Antibody swaps against a WGR domain-containing protein

A tryptophan on a loop between strands marks this site on a WGR domain-containing protein from a Candidatus Competibacteraceae bacterium. The binder is an antibody Fv.

Target sequence: MQSTPHTQPTTMIYAVDTWQHLRWHKDTRYYDAQLHQDLWGQWVLTCAWGRRNSKLGQVRHTPCETYQQGLDLLQATIKRRKQRGYVLVES

Starting design: VH: QVQLVQSGAEVRKPGASVKVSCKASGDSFRNHAYSWVRQAPGQGLEWMGSIHLLLGLIAYAQKFQGRVTITADESTSTAYMELSSLRSEDTAIYYCARYEKSIGGFASWGKGTLVTVSS VL: DIQMTQSPSTLSASIGDRVTITCRASEGIGNSLAWYQQKPGKAPKLLIYKASNLQSGAPSRFSGSGSGTDFTLTISSLQPDDFATYYCQQFYDDLSTFGGGTKLEIK

Modelled complex:
């Protein structure tokens, strides 16, 4: 009789309080990285970059299988921004 | 596990609008994405859009952008879809469905609402 | 919007056959894909989620595989109850798209 709830992974459905949003500047350039979930709960690292006061920026969405994979990608991004002389202005 | 109860069949003339409702029974209405999917006679399924109140997100398929409006009323646990500027090609069964993030699909469906657009 | 190309559109098969239906996404979607079965006059029924996980209550003869852009639904030994229309559906970047469907008919 006991239909076990073995079908329930322990992950929270939407963990908005764990989302990350970092923003960097270098001279007139910006770089924005956000680790967040989309409408379907999928983890995504969304990066946007360009020059401030321009509509011509670029956006890249990188789907992540897990939150930890997203954090690893974000850490690599933080390292690259620091190496390229960007200054974190929001976190 | 959730029951989705849709409003009854509708007949409209071209150029009019229609609003279909979908009442969810059960807990946690704001914690799920509620979606609208249509199927014209003899045709496949088309996702129209979805709303998720907790996330504050509404998304629409490009084909319907500008004609469809999806809303929800948390106090009545009811989602709504309004389609404007109706044409005969909009004649279809309109389903509501709930996305189950823990699963990754539409596990609960309403029975559908037939909308007929004819002169 | 991501395009989902489902093939074949119609498939004729006999009871006991192994049946394969494919979906291809125009962009990589990871494993964010579901498979549905629909019988005439009824709402679709979820069979497979996250590309390869069998939904509770679905027969074990159904399986799903693939990731990225190429996905397959397989029925290992076709039963009479399996003659229906099958749809894939992707979930990516706040959007969703169904494949065009595969009508599975008795030969």
């Amino acid at each position: 009789m006991q239909s076990t709830p073995h079908t329930q992974p322990t992950t929270m459905i939407y963990a908005v309080d764990t989302w990350q949003h970092l923003r960097w500047h270098k001279d007139t350039r910006y770089y924005d990285a956000q680790l967040h979930q989309d409408l379907w709960g999928q983890w995504v690292l969304t990066c946007a970059w360009g020059r401030r006061n321009s509509k011509l920026g670029q956006v890249r969405h990188t789907p992540c299988e897990t939150y930890q994979q997203g954090l690893d990608l974000l850490q690599a991004t933080i390292k690259r921004r620091k190496q390229r002389g960007y200054v974190l202005v929001e976190s | 596990q959730v029951q989705l109860v849709q409003s009854g069949a509708e007949v409209r003339k071209p150029g009019a609008s229609v609003k279909v409702s979908c009442k969810a029974s059960g807990d946690s209405f704001r914690n799920h994405a509620y979606s609208w999917v249509r199927q014209a006679p003899g045709q496949g399924l088309e996702w129209m859009g979805s709303i998720h109140l907790l996330l504050g997100l509404i998304a629409y398929a490009q084909k319907f952008q500008g004609r469809v409006t999806i809303t929800a009323d948390e106090s009545t646990s009811t989602a709504y879809m309004e389609l404007s500027s109706l044409r005969s090609e909009d004649t279809a069964i309109y389903y509501c469905a709930r996305y189950e993030k823990s699963i990754g699909g539409f596990a609960s469906w309403g029975k559908g609402t037939l909308v007929t657009v004819s002169s | 919007d991501i395009q989902m190309t489902q093939s074949p559109s119609t498939l004729s098969a006999s009871i006991g056959d192994r049946v394969t239906i494919t979906c291809r996404a125009s962009e990589g979607i990871g494993n964010s894909l579901a498979w549905y079965q629909q019988k005439p006059g009824k709402a679709p029924k979820l069979l497979i989620y996250k590309a390869s996980n069998l939904q509770s209550g679905a027969p074990s003869r159904f399986s799903g595989s693939g990731s990225g852009t190429d996905f397959t639904l397989t029925i290992s030994s076709l039963q009479p109850d399996d003659f229906a229309t099958y749809y894939c559906q992707q979930f990516y970047d706040d959007l969703s798209t169904f494949g065009g469907g595969t009508k599975l008919e008795i030969k």

All structures and outcomes here are computed, and none has been confirmed by experiment. Numbering is sequential along each chain. Binder residues are marked heavy or light, and all others belong to the target.

At the start, target W40 lies among heavy W47, S50, Y99 and F106 and light F91 and S96. Its neighbour L39 meets heavy H52, heavy L57 and light D94. Each mutant is made from the running best, initially this design, and compared with it.

1. Would light D94->S with light S96->F be a step backward for this binder? Prediction: Yes, binding worsens greatly. Light D94 hydrogen-bonds to the backbone of target L39, despite lying near the like charge of D38, and light S96 rests against W40. The mutant cannot be placed reliably, so its contacts are unknown. Crowding beside W40 or loss of the hydrogen bond could be responsible.

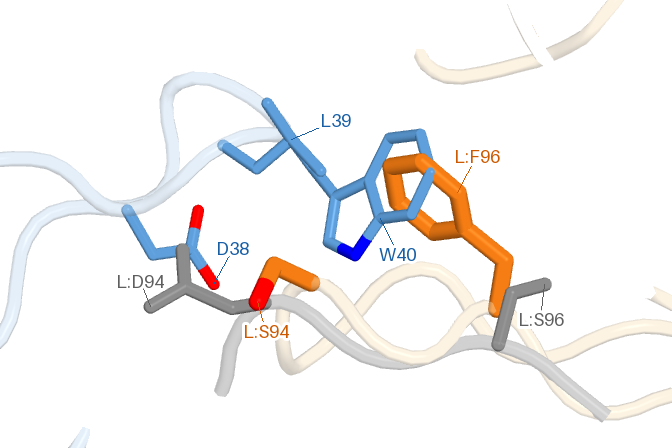
Light D94->S and light S96->F are overlaid on the earlier pose, with old side chains gray, new ones orange, and target D38, L39 and W40 blue. In every panel, a dashed line is a polar contact in that particular model; the discussion ignores those that don't recur across predictions.

2. Does heavy A33->L with light D94->Y strengthen binding to the target? Prediction: No, binding gets much weaker. Heavy A33 only grazes target L39 and W40, while light D94 lies against D38 and L39. Both swaps add bulk beside this loop and may overfill the space, but without a dependable model of the complex neither can be singled out.

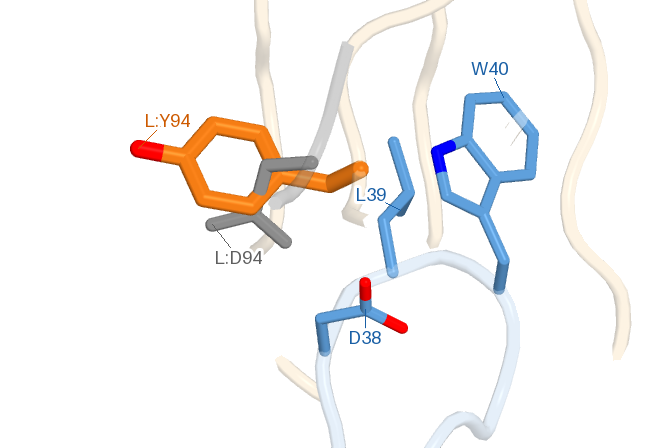
Light D94->Y is overlaid on the earlier pose beside target D38, L39 and W40.

3. Could heavy F106->P weaken the interaction with the target? Prediction: Unlikely; it should stay similar. Proline gives up the phenylalanine's contact with target W40, and heavy Y99 loses its hydrogen bond to the W40 backbone. Meanwhile heavy A33 settles against W40 and heavy H52 hydrogen-bonds to Y14, which may compensate. The starting design remains the running best.

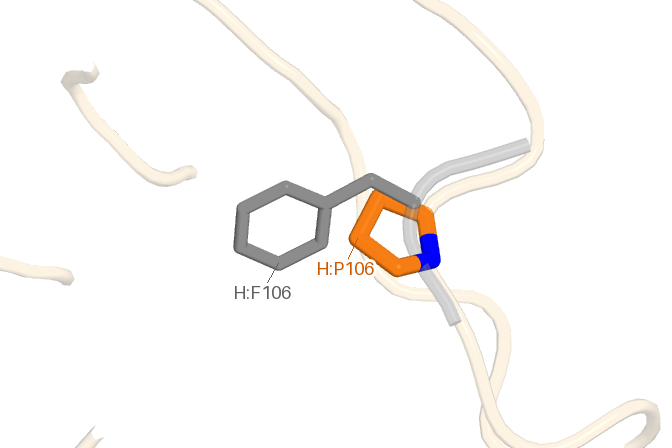
Heavy F106->P is shown with the old binder overlaid on the new pose and no target residue near enough to draw.

4. Would light D93->Y strengthen how the binder grips the target? Prediction: Yes, it strengthens binding. The backbone at this position keeps its hydrogen bond to target D38, while the new ring reaches V44 and H61. Heavy A33 also gains contact with L39. Covering more surface probably helps, as may removing a negative charge near D38. This mutant becomes the running best.

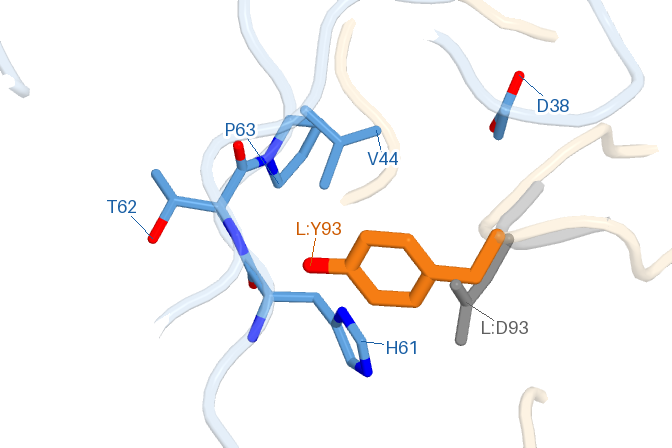
Light D93->Y is shown with target D38, V44, H61, T62 and P63.

5. Would heavy L55->I be a step backward? Prediction: No, more like standing still. Either side chain lies against target Y14 and W19, suggesting that this aromatic patch accepts both of these similarly sized hydrophobic shapes. Heavy S50 gains contact with L39, and the light Y93 backbone hydrogen-bonds to W40, without clear benefit. The swap is not kept.

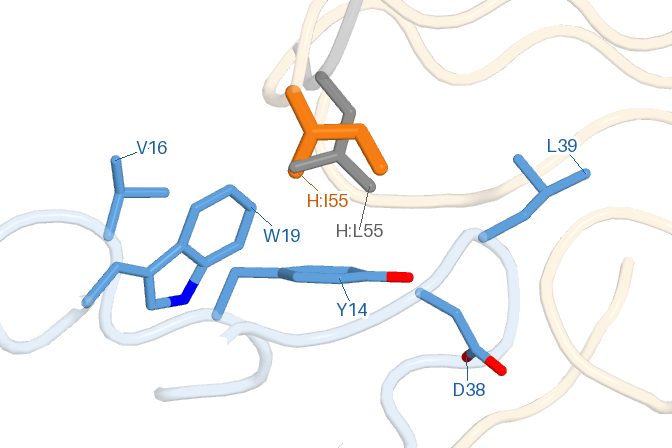
Heavy L55->I is shown with target Y14, V16, W19, D38 and L39.

6. Does heavy L57->P with heavy Y99->F strengthen binding? Prediction: No, binding gets weaker. Heavy F99 still touches target W40 but lacks the hydroxyl that bonded to its backbone. Heavy P57 retains the leucine's contact with L39, although heavy A33 loses its own. The cost could come from the missing hydrogen bond, from proline constraining its loop, or from both.

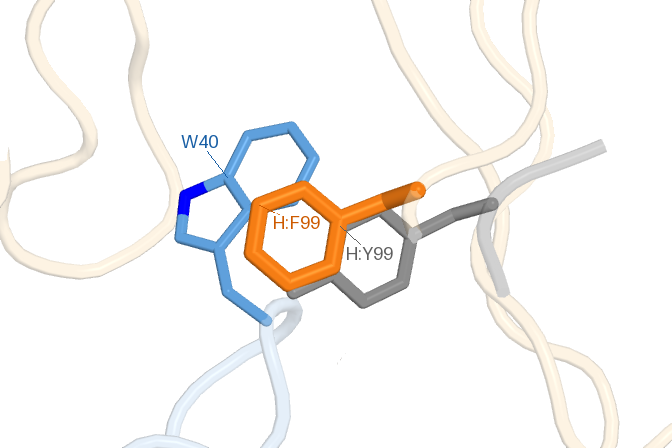
Heavy Y99->F is shown beside target W40.

7. Could heavy L54->F with heavy Y99->F weaken the interaction? Prediction: Unlikely; it should stay similar. Heavy F99 again keeps the packing against target W40 and loses the hydrogen bond. Heavy L54 has no consistent contact, whereas phenylalanine there reaches M12. Either that gain offsets the lost bond, or the bond matters little and proline was the main problem in mutant 6. Neither swap is kept.

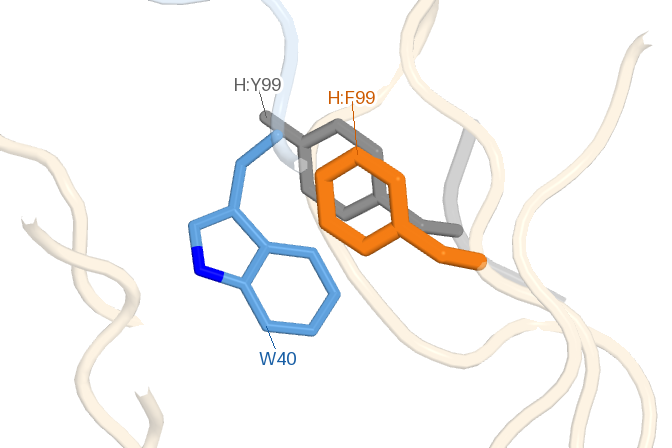
Target W40 is drawn next to heavy Y99->F.

8. Would heavy H52->Y with light F91->D tighten the binder's grip? Prediction: No, it weakens the grip severely. In the running best, heavy H52 sits against target Y14 and L39, and light F91 lines the pocket for W40. No trustworthy arrangement emerges for the mutant. A charge in that largely aromatic pocket is plausibly costly, and tyrosine may be too large at heavy position 52, but the effects cannot be separated.

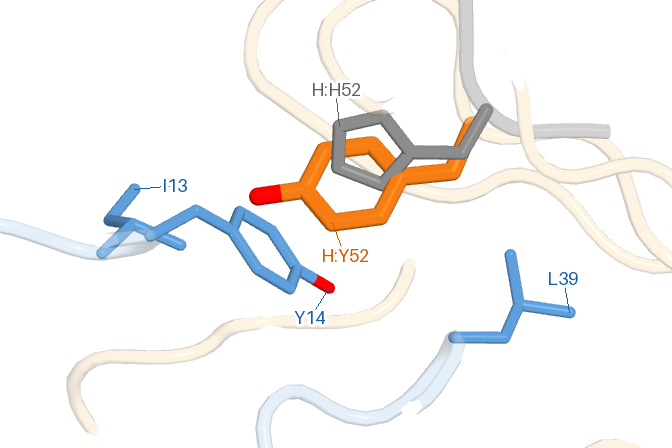
Heavy H52->Y is overlaid on the earlier pose beside target I13, Y14 and L39.

9. Would heavy A33->P with heavy H52->N set this binder back? Prediction: No, it is a step forward. Where histidine simply rests against target Y14 and L39, asparagine hydrogen-bonds to Y14 and the L39 backbone while still touching L39. Proline keeps alanine's contact with L39, and heavy S50 joins it. Light Y93 loses V44, but its backbone gains a hydrogen bond to W40. The compact amide seems well matched to the polar groups here, though either swap could contribute. Both enter the running best.

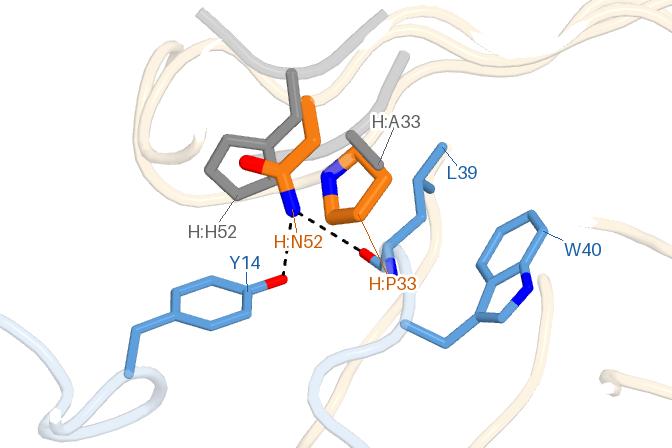
Heavy H52->N and heavy A33->P are shown with target Y14, L39 and W40.

10. Does heavy K101->F strengthen binding to the target? Prediction: Yes, it strengthens binding greatly. Lysine touches target I13 and G41. Phenylalanine keeps those contacts and adds Y14 and W40, bridging separate target loops. An uncharged ring probably suits this hydrophobic surface better than a flexible, charged chain does. Although light Y92 loses contact with P63, the mutant becomes the running best.

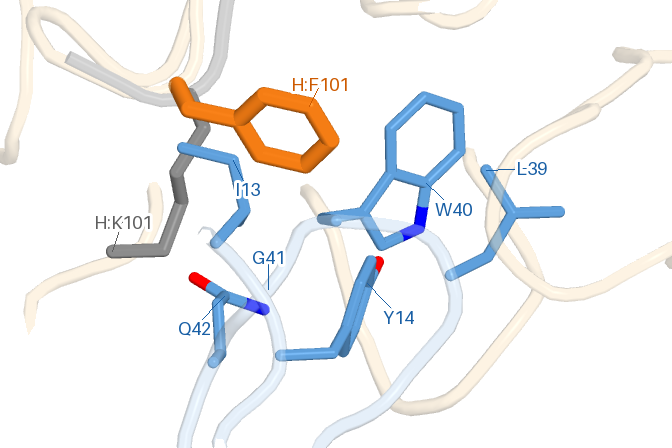
Heavy K101->F is shown with target I13, Y14, L39, W40, G41 and Q42.

11. Could heavy F101->V weaken the interaction? Prediction: Yes, it likely weakens it a great deal. Valine still meets target I13 and Y14 but falls short of W40 and G41. Light Y92 also shifts its packing from H61 to P63. Hydrophobicity alone seems insufficient at heavy position 101, where the side chain apparently needs to span the gap between the loops. Phenylalanine stays.

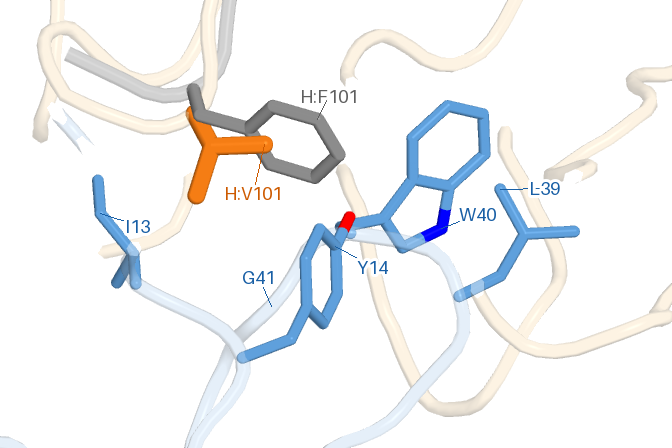
Heavy F101->V is shown with target I13, Y14, L39, W40 and G41.

12. Would heavy L54->T with heavy L55->F strengthen the grip on the target? Prediction: No, it weakens the grip. Heavy L54 by now lies against target I13 and Y14, whereas the smaller, more polar threonine only brushes Y14. Phenylalanine at heavy position 55 keeps Y14 but trades W19 for V16. Poorer coverage of this hydrophobic patch is a reasonable explanation, with each swap's share unknown. Both leucines stay.

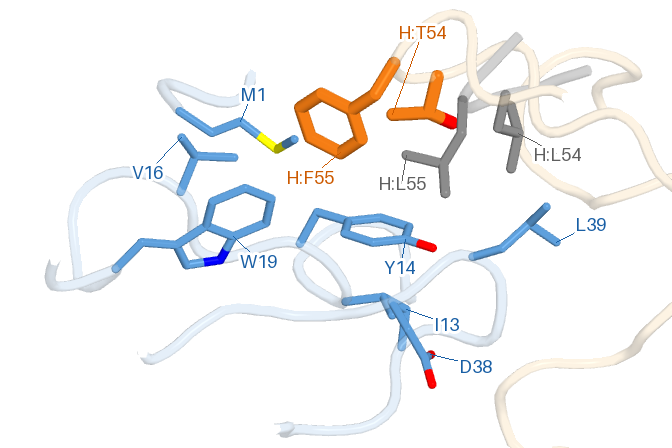
Heavy L54->T and heavy L55->F are shown with target residues including I13, Y14, V16 and W19.

13. Would heavy N52->L be a step backward? Prediction: Yes, binding worsens. Leucine touches target Y14 and L39 but cannot make asparagine's hydrogen bonds. Heavy S50 also loses L39, and the light Y93 backbone loses its bond to W40. New contacts of heavy N31 with T11, light Y92 with P63 and light Y93 with V44 do not make up the difference. This single swap suggests that hydrogen bonding matters here, and asparagine stays.

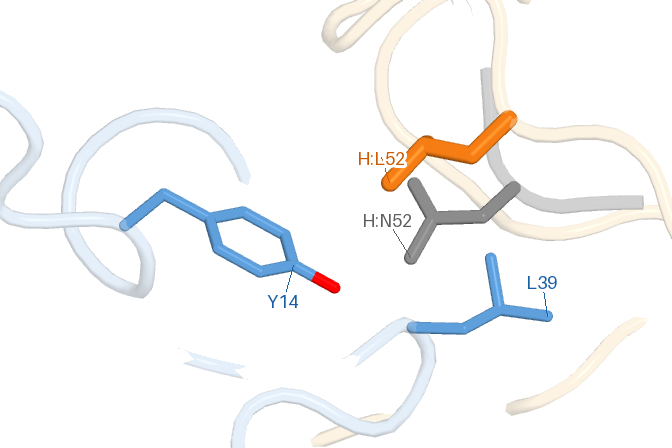
Heavy N52->L is shown with target Y14 and L39.

14. Does light D94->E strengthen binding? Prediction: No, binding stays about the same. Aspartate rests against target L39 and hydrogen-bonds to its backbone, while the longer glutamate only skims L39 and W40. A new bond between the backbones of light Y93 and target L39, plus contact between light Y92 and P63, may balance the loss. The running best is unchanged.

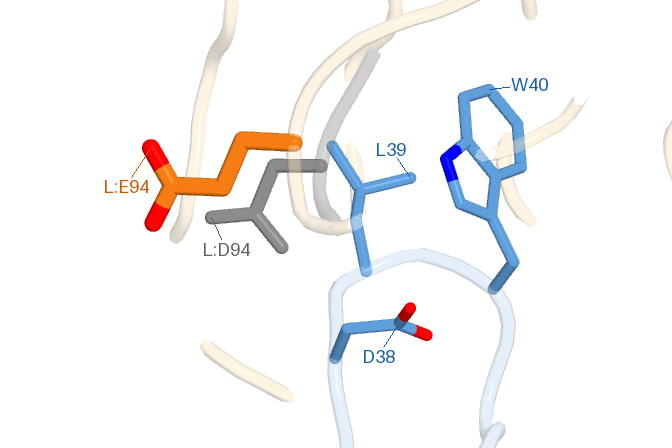
Light D94->E is shown with target D38, L39 and W40.

15. Could heavy F101->W weaken the interaction with the target? Prediction: Unlikely; it should stay much as it is. Tryptophan touches target I13, Y14, W40 and G41, just as phenylalanine does. Either aromatic side chain seems able to bridge the loops, and the extra size brings no clear gain. The swap is not kept.

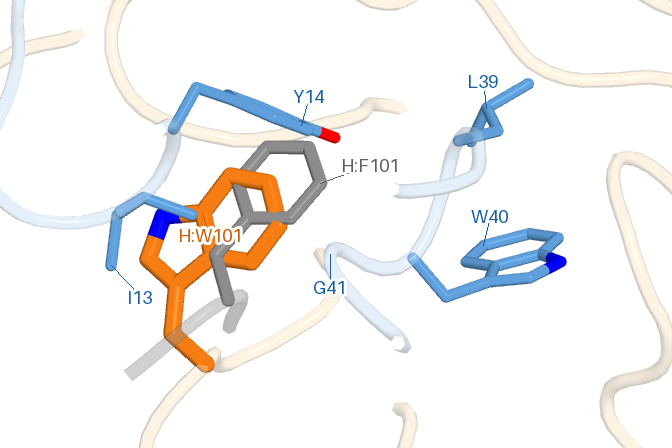
Heavy F101->W is shown with target I13, Y14, L39, W40 and G41.

The best design overall is mutant 10, which carries light D93->Y, heavy A33->P, heavy H52->N and heavy K101->F. Its interface is modelled with confidence, and it is predicted to bind far better than the starting design.

Final design: VH: QVQLVQSGAEVRKPGASVKVSCKASGDSFRNHPYSWVRQAPGQGLEWMGSINLLLGLIAYAQKFQGRVTITADESTSTAYMELSSLRSEDTAIYYCARYEFSIGGFASWGKGTLVTVSS VL: DIQMTQSPSTLSASIGDRVTITCRASEGIGNSLAWYQQKPGKAPKLLIYKASNLQSGAPSRFSGSGSGTDFTLTISSLQPDDFATYYCQQFYYDLSTFGGGTKLEIK

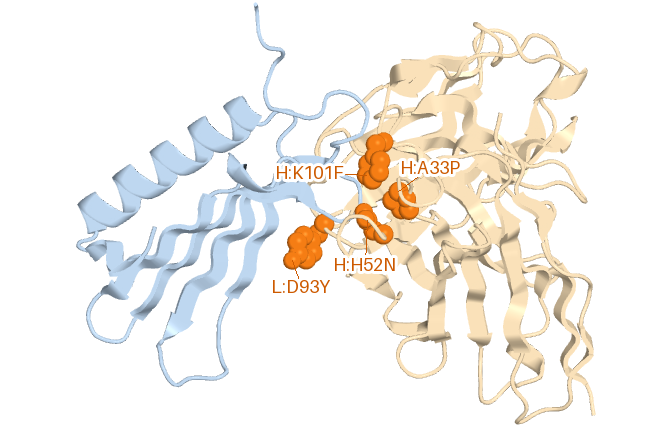
The whole final complex shows the target in pale blue, the binder in pale orange, and side chains that differ from the start as orange spheres.

The predictions favor a binder that encloses target W40 in a largely aromatic pocket and hydrogen-bonds along the stretch from D38 to W40. The clearest preference is for phenylalanine or tryptophan at heavy position 101, linking W40 and G41 to I13 and Y14. Heavy position 52 does best with asparagine, bonding to Y14 and the L39 backbone, alongside a proline at heavy 33 whose own contribution is untested. Light position 93 favors tyrosine over aspartate near target H61. Hydrophobic side chains suit heavy 54 and 55, with leucine or isoleucine serving at 55.

The predictions disfavor a short or charged side chain at heavy 101 and a purely hydrophobic one at heavy 52. Paired swaps give less certain warnings against a charge at light 91, proline at heavy 57, threonine at heavy 54 with phenylalanine at heavy 55, loss of the acidic residue at light 94, and large side chains at heavy 33, heavy 52 or light 96, close to the target's W40 loop.